# Substitutions in a nanobody designed against a STAS domain-containing protein

The target is a STAS domain-containing protein from Mycolicibacterium.

Target sequence: MHWGRTGVLVSVAGRINAANADRFISRVHCAACGDWLVVDVTALESIDNSGISALDAINIRCERIGVRWALVAGDVVQHAVRHCGLNTVVPISASLTEALVSVQGHPSRQ

Starting nanobody (numbered sequentially, as is the target): QVQLVESGGGLVQAGGSLRLSCAASGRTSSIYAMGWFRQAPGKEREFVAAILWRGGRTYYADSVKGRFTISRDNAKNTVYLQMNSLKPEDTAVYYCAAITDEILFTDTPEDYDYWGQGTQVTVSS

Predicted starting complex, target first:
């Protein structure tokens, strides 16, 4: 029971493209109602520019509403995020364990 | 356009095992993933396990991890749920479900396009 500290893990597979990016954003926004959010995209086969823009939109909203979040991504998505320059903004973790420590841990710099 | 037929439910004593089957027919080439959900009386439908049709990656709810195993037989278009070390808390109607969209939220019932009729699993102490 976590009555004072709540969070959600959202697992995503398949492909994110222009046809479904809004659905992806909407589902994550609905999940971002607690203290933390982890979005696990390690099962994604591909992500295009619409999907990368969706990750940016998710980050902007999480910052706005104060939700600590992390993206769990494999090499393909990490590469795509870095090439679009979002690697310094989107909080990427290589594993679920790392992500959970990140969103539930103490701030590393004060 | 996809039909799902479940089998293998029944009554079993705590600590026992059951294997559920879900046979898919129709336009099965459109299936991206299949999974199992369960619903106990008075509770919301909850995720149990899912498997990607290609690649075979699996997902499990924490409450069943280590006890349940999802698998597939692509030649028979069939998914299995092997349930071991069953507990009274596993008592529920078990539903097979399939996703045909390219993106999927494996633990989210709203993303599943097709559902079976359900099979009762009852675990007695």
């Amino acid at each position: 029971m976590h009555w004072g500290r709540t969070g959600v893990l959202v697992s995503v597979a398949g492909r994110i493209n222009a046809a479904n990016a809004d659905r992806f954003i909407s589902r994550v926004h609905c999940a971002a109602c607690g203290d933390w959010l982890v979005v696990d995209v390690t099962a994604l086969e591909s992500i295009d520019n619409s999907g990368i823009s969706a990750l940016d939109a998710i980050n902007i909203r999480c910052e706005r509403i104060g939700v600590r979040w992390a993206l769990v991504a494999g090499d393909v998505v990490q590469h795509a995020v870095r090439h679009c320059g979002l690697n310094t903004v989107v909080p990427i973790s290589a594993s679920l364990t790392e992500a959970l420590v990140s969103v539930q841990g103490h701030p590393s710099r004060q | 356009q996809v039909q799902l037929v479940e089998s293998g439910g029944g009554l079993v004593q705590a600590g026992g095992s059951l294997r559920l089957s879900c046979a898919a027919s129709g336009r099965t080439s459109s299936i991206y993933a299949m999974g199992w959900f369960r619903q106990a009386p008075g509770k919301e439908r909850e995720f149990v396990a899912a498997i990607l049709w290609r690649g075979g990656r699996t997902y499990y709810a924490d409450s069943v991890k280590g006890r349940f195993t999802i698998s597939r037989d692509n030649a028979k278009n069939t998914v299995y749920l092997q349930m071991n070390s069953l507990k009274p808390e596993d008592t529920a109607v078990y539903y097979c479900a399939a996703i045909t969209d390219e993106i999927l939220f494996t633990d989210t019932p709203e993303d599943y396009d097709y559902w079976g009729q359900g099979t009762q699993v009852t675990v007695s102490s």

All structures and outcomes are computational predictions, not experimental measurements.

1. Y32F+F105D makes the nanobody less likely to bind, by the model, and the starting design remains the current lead. Originally, Tyr32 in CDR1 lies against target Gly14 and hydrogen-bonds to Glu45, while Phe105 in CDR3 sits among target Val10, Val12, Phe24 and Arg27. The variant cannot be placed reliably. A carboxylate probably suits this largely nonpolar patch poorly, but the loss of the Tyr32 hydroxyl may also matter.

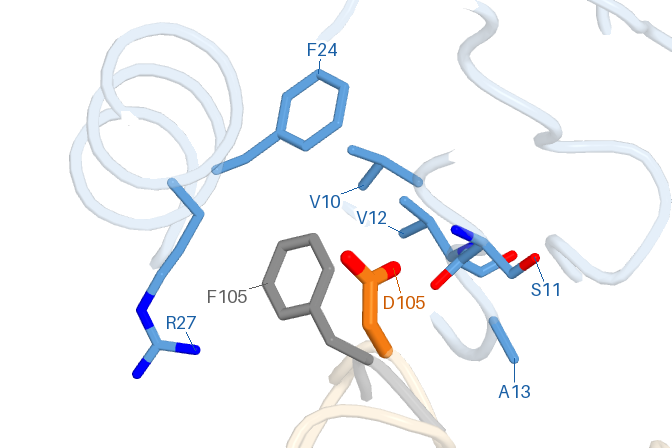
F105D, overlaid on the starting pose near target Val10, Val12, Phe24 and Arg27, with the old side chain gray, the new one orange and target residues blue. Throughout, dashed lines are the polar contacts of just the one model drawn; the text counts only contacts that most of the models share.

2. I103V+F105Y+D111S also lowers the predicted likelihood of binding and is dropped. In the current lead's CDR3, Ile103 contacts target Val12, Ile16, Asn20 and Phe24, and Asp111 forms salt bridges with Arg23 and Arg27. The variant shortens one nonpolar side chain, adds a hydroxyl to another and removes a complementary charge. With no dependable pose, these effects cannot be separated.

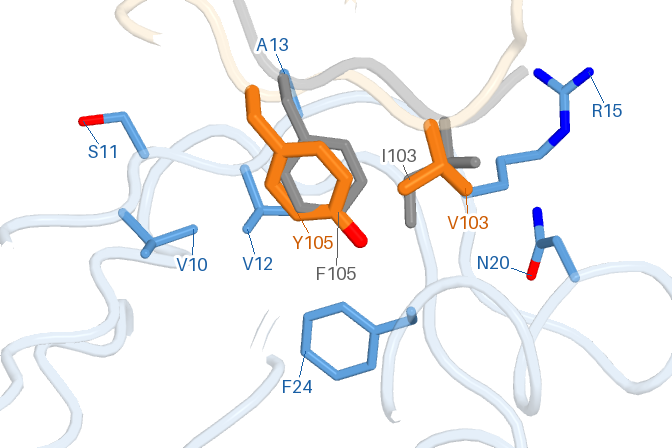
F105Y and I103V near target Val10, Val12, Asn20 and Phe24.

3. With D101G+F105Y+D111N, the model again finds binding less likely, and the current lead is unchanged. CDR3 loses Asp101, which pairs with target Arg23, and Asp111, which pairs with Arg23 and Arg27. The variant's position on the target is uncertain. Weaker attraction to this basic helix is a plausible cause, as is Tyr105, shared with step 2.

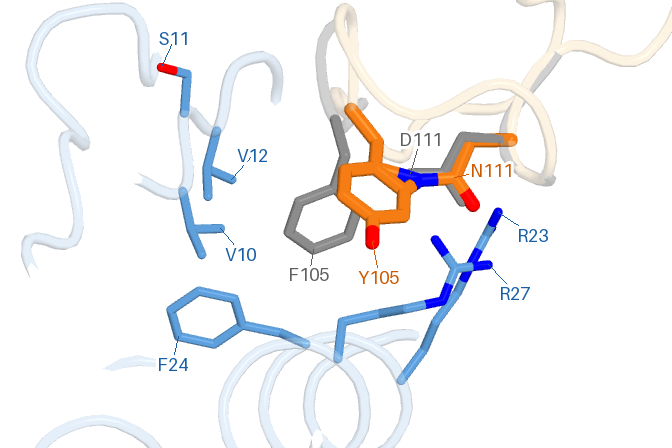
F105Y and D111N, overlaid on the starting pose near target Val10, Arg23, Phe24 and Arg27.

4. I103L is more likely to bind, by the model, and becomes the current lead. Leu103 keeps contact with target Asn20 and Phe24, gives up Val12 and Ile16, and now lies against Arg23. Leucine branches farther from the backbone than isoleucine, which may fit the helix better. The gain comes although binder Tyr32 loses its Gly14 and Glu45 contacts in this pose.

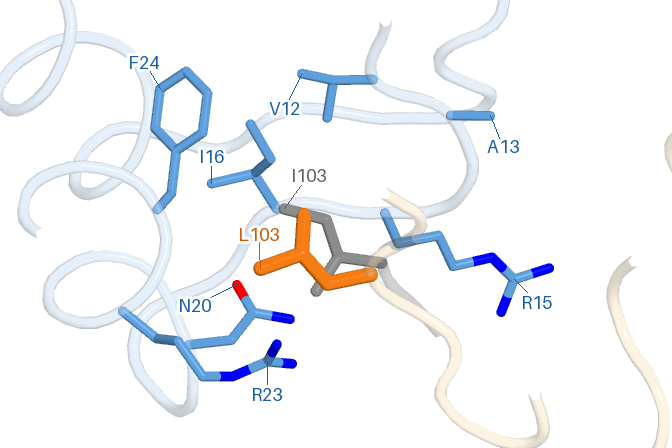
I103L among target Val12, Ile16, Asn20, Arg23 and Phe24.

5. T106I raises the predicted likelihood of binding further and is carried forward. Thr106 in CDR3 only grazes Ser11 on the target strand, whereas Ile106 rests against it and forms a backbone-to-backbone hydrogen bond with it. Neighboring binder Phe105 also reaches target Val28. The larger, nonpolar side chain probably helps seat CDR3 along the strand.

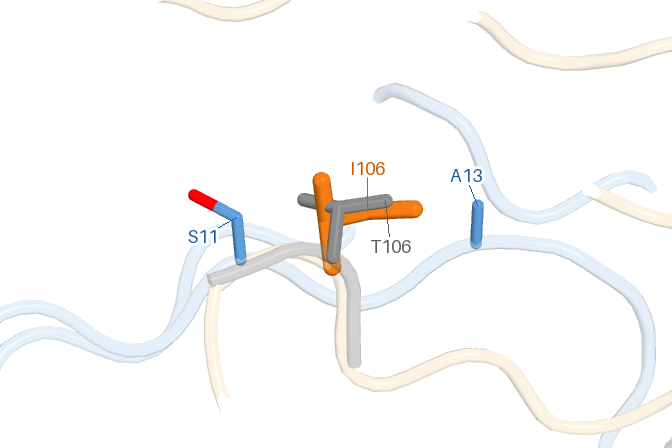
T106I beside target Ser11 and Ala13.

6. R54N+L103W is far less likely to bind, by the model, and is discarded. Arg54 in CDR2 forms a salt bridge with target Glu45, though it also lies near the like charge of Arg15. Leu103 fits against target Asn20, Arg23 and Phe24. No reliable pose emerges for the variant. Tryptophan may be too bulky here, but the loss of the Arg54 charge could contribute.

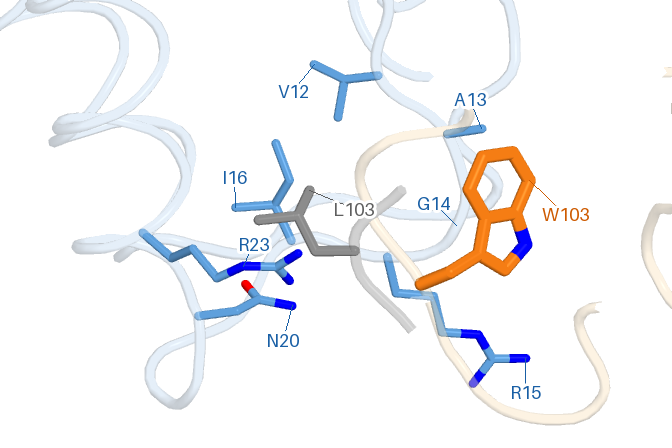
L103W near target Val12, Ile16, Asn20 and Arg23.

7. The model rates I99S+D107N as more likely to bind, making it the current lead. CDR3 position 99 has no stable target contact before or after. Asp107 only brushes target Leu9 and Ser11, whereas Asn107 hydrogen-bonds to their backbone. An amide can both donate and accept hydrogen bonds, which suits an exposed strand edge. Binder Glu110 also gains a backbone hydrogen bond to target Arg27. Asn107 offers the more direct explanation, although an indirect effect of Ser99 is not excluded.

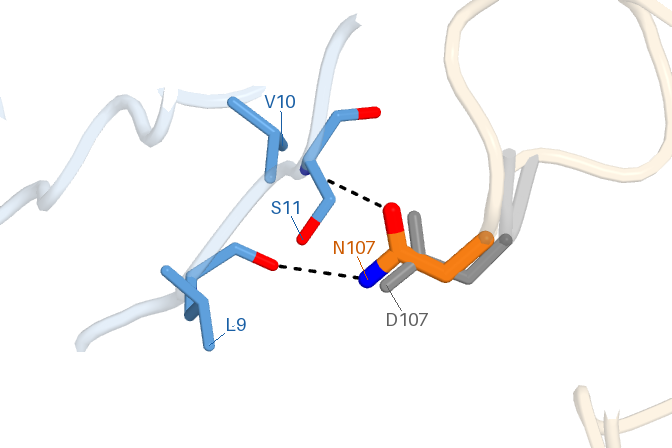
D107N beside target Leu9, Val10 and Ser11.

8. Y32H+I106Q makes binding far less likely in the model and is not kept. In the current lead, Tyr32 touches target Ala13 and Gly14 and hydrogen-bonds to the Gly14 backbone and Glu45; His32 holds none of these contacts. Gln106 retains the backbone bond to target Ser11 and the contact with Ala13, but no longer nestles against Ser11. In CDR2, Leu52 leaves target Ala13 and Arg57 leaves Thr42 and Ala43, while Tyr59 gains Ala13 and Ala43. Either substitution could drive this rearrangement.

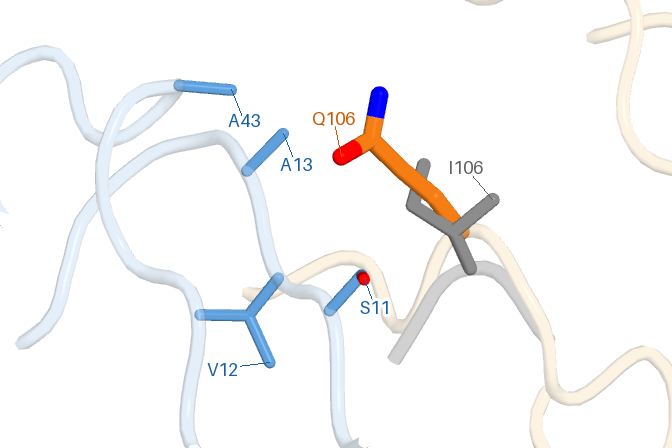
I106Q near target Ser11, Val12, Ala13 and Ala43.

9. Y32L+I106L is less likely to bind, by the model, so the current lead stands. Leu32 makes no lasting target contact, while Leu106 preserves the contacts of Ile106 with target Ser11 and Ala13. Binder Arg57 again leaves target Thr42 and Ala43. The smaller setback relative to step 8 is consistent with a nonpolar preference at 106, though position 32 differs too.

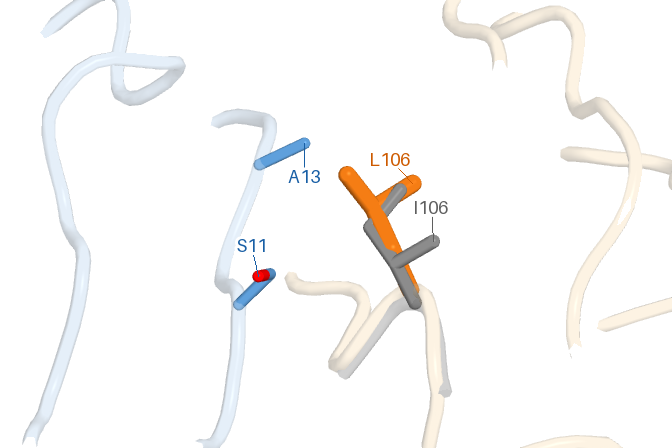
I106L beside target Ser11 and Ala13.

10. E102G leaves the predicted likelihood of binding about the same and is not adopted. This CDR3 position loses its hydrogen bond to Asn17 in a target loop but keeps its backbone pairing with Arg15. Elsewhere, binder Asn107 loses its strand hydrogen bonds and Arg57 gains a salt bridge with target Asp40. The glutamate side chain appears dispensable, unless these shifts offset one another.

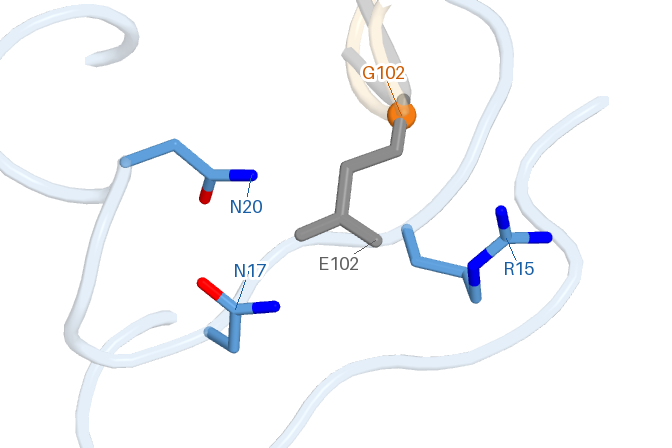
E102G near target Arg15, Asn17 and Asn20.

11. R57S is about as likely to bind as the current lead, by the model, and does not replace it. Arg57 hydrogen-bonds to target Thr42 and touches Ala43, while the short Ser57 has no persistent contact. Binder Tyr59 trades target Ser11 for Ala43. The Arg57 contacts therefore seem to add little, which weakens them as an explanation for steps 8 and 9.

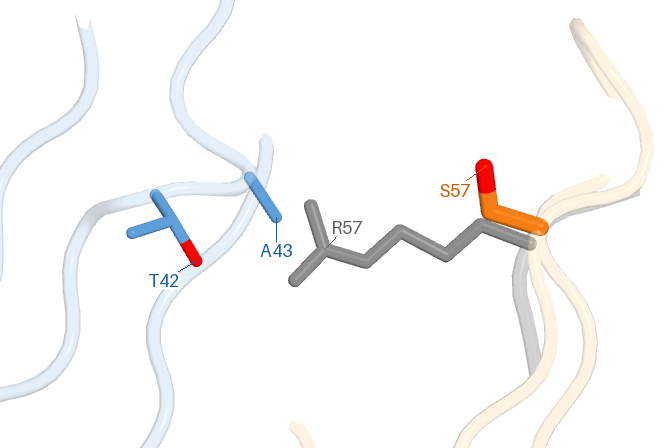
R57S near target Thr42 and Ala43.

12. D101N+E102D produces no clear change in the predicted likelihood of binding, and the current lead is retained. Asn101 loses the salt bridge and only skims target Arg23. Asp102 keeps the backbone bond to target Arg15 and leans against that residue, but loses Asn17. Binder Arg54 gains a salt bridge with target Glu45. The charge at 101 does not appear essential in this combination.

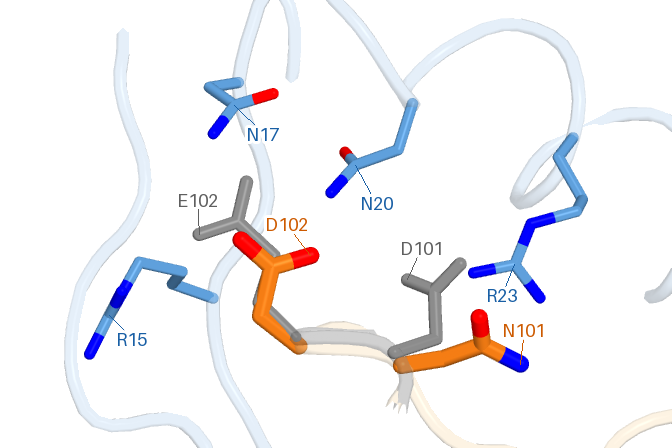
E102D and D101N near target Arg15, Asn17, Asn20 and Arg23.

13. After E102F, binding is less likely by the model, and the substitution is dropped. Phe102 keeps the backbone bond and lies against target Arg15, but cannot hydrogen-bond to Asn17. Glycine and aspartate lose that bond without a clear penalty, so a bulky nonpolar ring beside this polar loop is the more plausible problem.

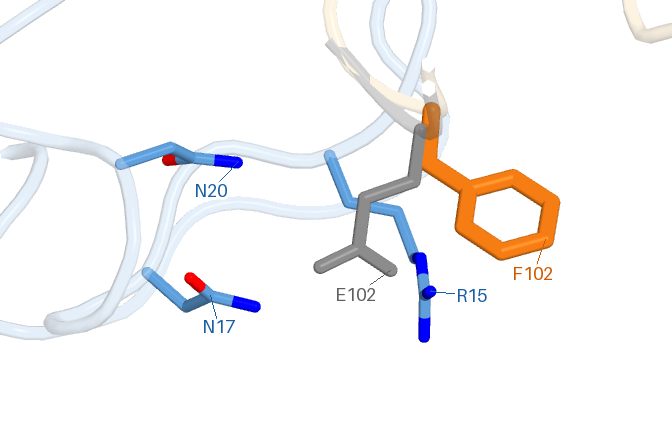
E102F near target Arg15, Asn17 and Asn20.

14. F105Y alone is far less likely to bind, by the model, and is set aside. Tyr105 still contacts target Val10, Val12, Phe24 and Arg27, but not Val28. Binder Tyr32 also loses its Ala13 contact and its bond to the Gly14 backbone. The added hydroxyl is probably costly to accommodate in the nonpolar site between strand and helix, and may also have contributed to steps 2 and 3.

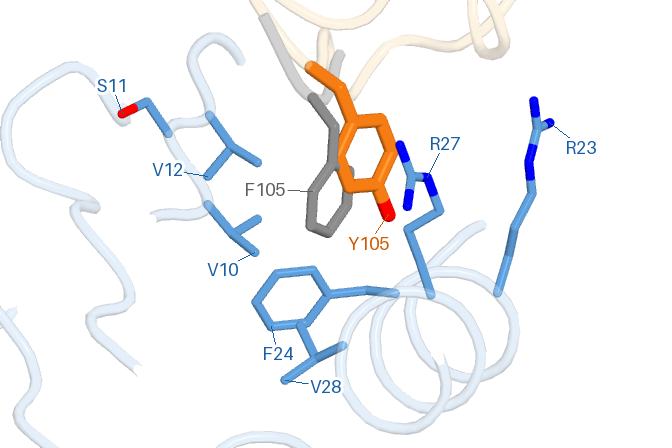
F105Y among target Val10, Val12, Phe24, Arg27 and Val28.

15. Y32R+L103M+T108L is predicted to be more likely to bind and becomes the current lead. The flexible Met103 keeps the contacts of leucine with target Asn20, Arg23 and Phe24 and also reaches Val12 and Ile16. In CDR3, Thr108 scarcely meets target Arg27, whereas Leu108 lies against both Arg27 and Val10. Arg32 gives up the tyrosine's contacts and sits near the like charge of target Arg15, while binder Arg54 pairs with Glu45. Broader nonpolar contact probably explains the gain, but no substitution can be credited individually.

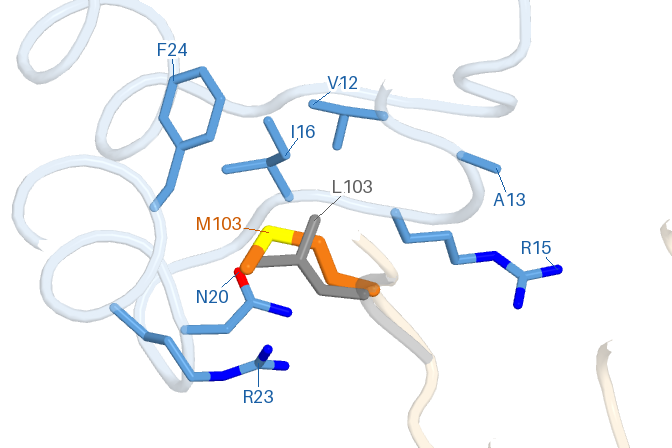
L103M among target Val12, Ile16, Asn20, Arg23 and Phe24.

16. M103I, which restores the starting residue, makes binding less likely in the model, so methionine stays. Ile103 keeps target Val12, Ile16, Asn20 and Phe24 and the backbone hydrogen bond involving Arg23, but no longer rests against Arg23. Binder Leu108 also loses target Arg27. Together with step 4, this suggests that the site favors a side chain that reaches Arg23 and is unbranched near the backbone.

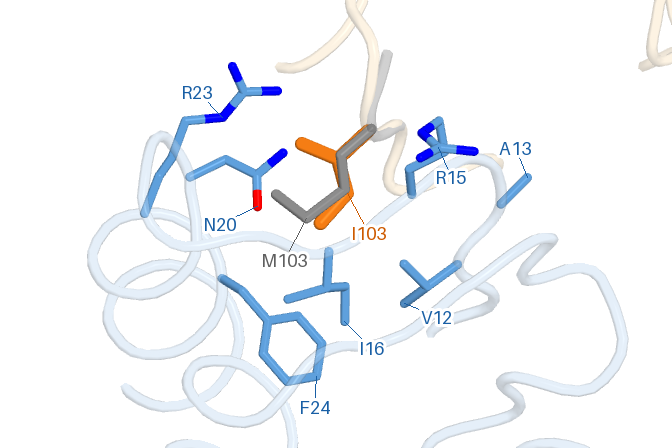
M103I among target Val12, Ile16, Asn20, Arg23 and Phe24.

17. F105Y+N107L is far less likely to bind, by the model, and leaves the current lead in place. Here Tyr105 keeps all the phenylalanine's contacts, including target Val28, and adds a hydrogen bond to the Phe24 backbone. Leu107 cannot reproduce the amide's bonds to target Leu9 and Ser11, and binder Leu108 loses Val10 and Arg27. Both substitutions may contribute, and step 14 shows that tyrosine alone can carry a large penalty.

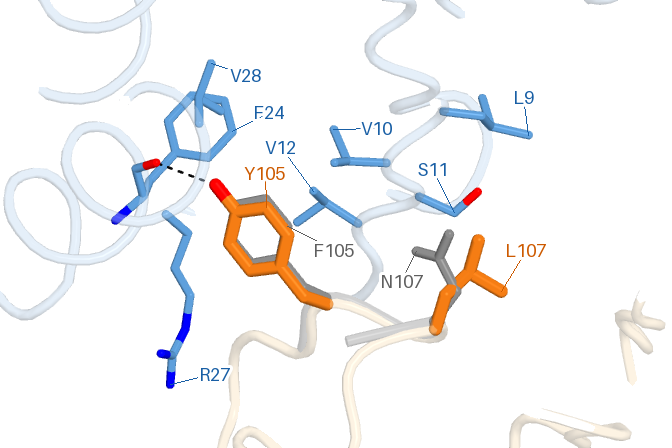
F105Y and N107L near target Leu9, Val10, Ser11, Phe24, Arg27 and Val28.

The best design comes from step 15 and differs from the start by Y32R+I99S+I103M+T106I+D107N+T108L. By the model, it is far more likely to bind than the starting nanobody, and its interface is predicted with confidence.

Final sequence: QVQLVESGGGLVQAGGSLRLSCAASGRTSSIRAMGWFRQAPGKEREFVAAILWRGGRTYYADSVKGRFTISRDNAKNTVYLQMNSLKPEDTAVYYCAASTDEMLFINLPEDYDYWGQGTQVTVSS

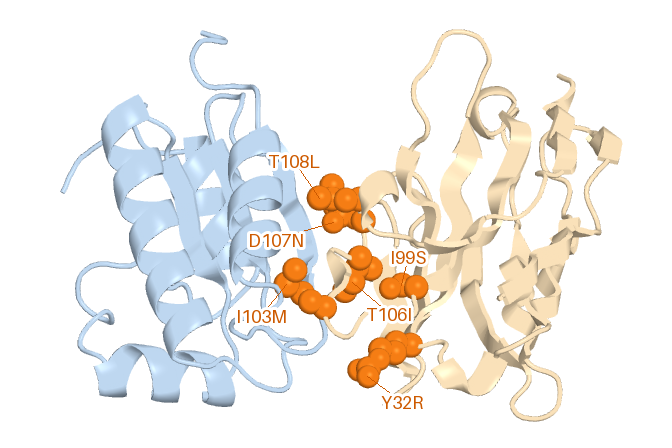
The final complex, with the target pale blue, the nanobody pale orange and side chains that differ from the start as orange spheres.

The predictions favor an interface carried by CDR3, with binder positions 102, 104 and 106 pairing through the backbone with target Arg15, Ala13 and Ser11. Nonpolar side chains cover the site between the target's strand and helix. Phenylalanine at 105 meets Val10, Val12, Phe24, Arg27 and Val28, while methionine or leucine at 103 is preferred to isoleucine and reaches Arg23. Isoleucine at 106 is favored against Ser11.

With less direct support, the predictions favor asparagine at binder position 107 for the target's strand edge and leucine at 108 for Val10 and Arg27. Binder Asp111 complements target Arg23 and Arg27, although it is never varied alone. The side chain at 57 and the charges at 101 and 102 appear replaceable, and tyrosine at 32 is not required.

The clearest substitutions to avoid, by the model, are tyrosine at 105 and phenylalanine at 102. Aspartate at 105, valine or tryptophan at 103, glutamine at 106 and leucine at 107 are also suspect, though each appears only alongside other substitutions.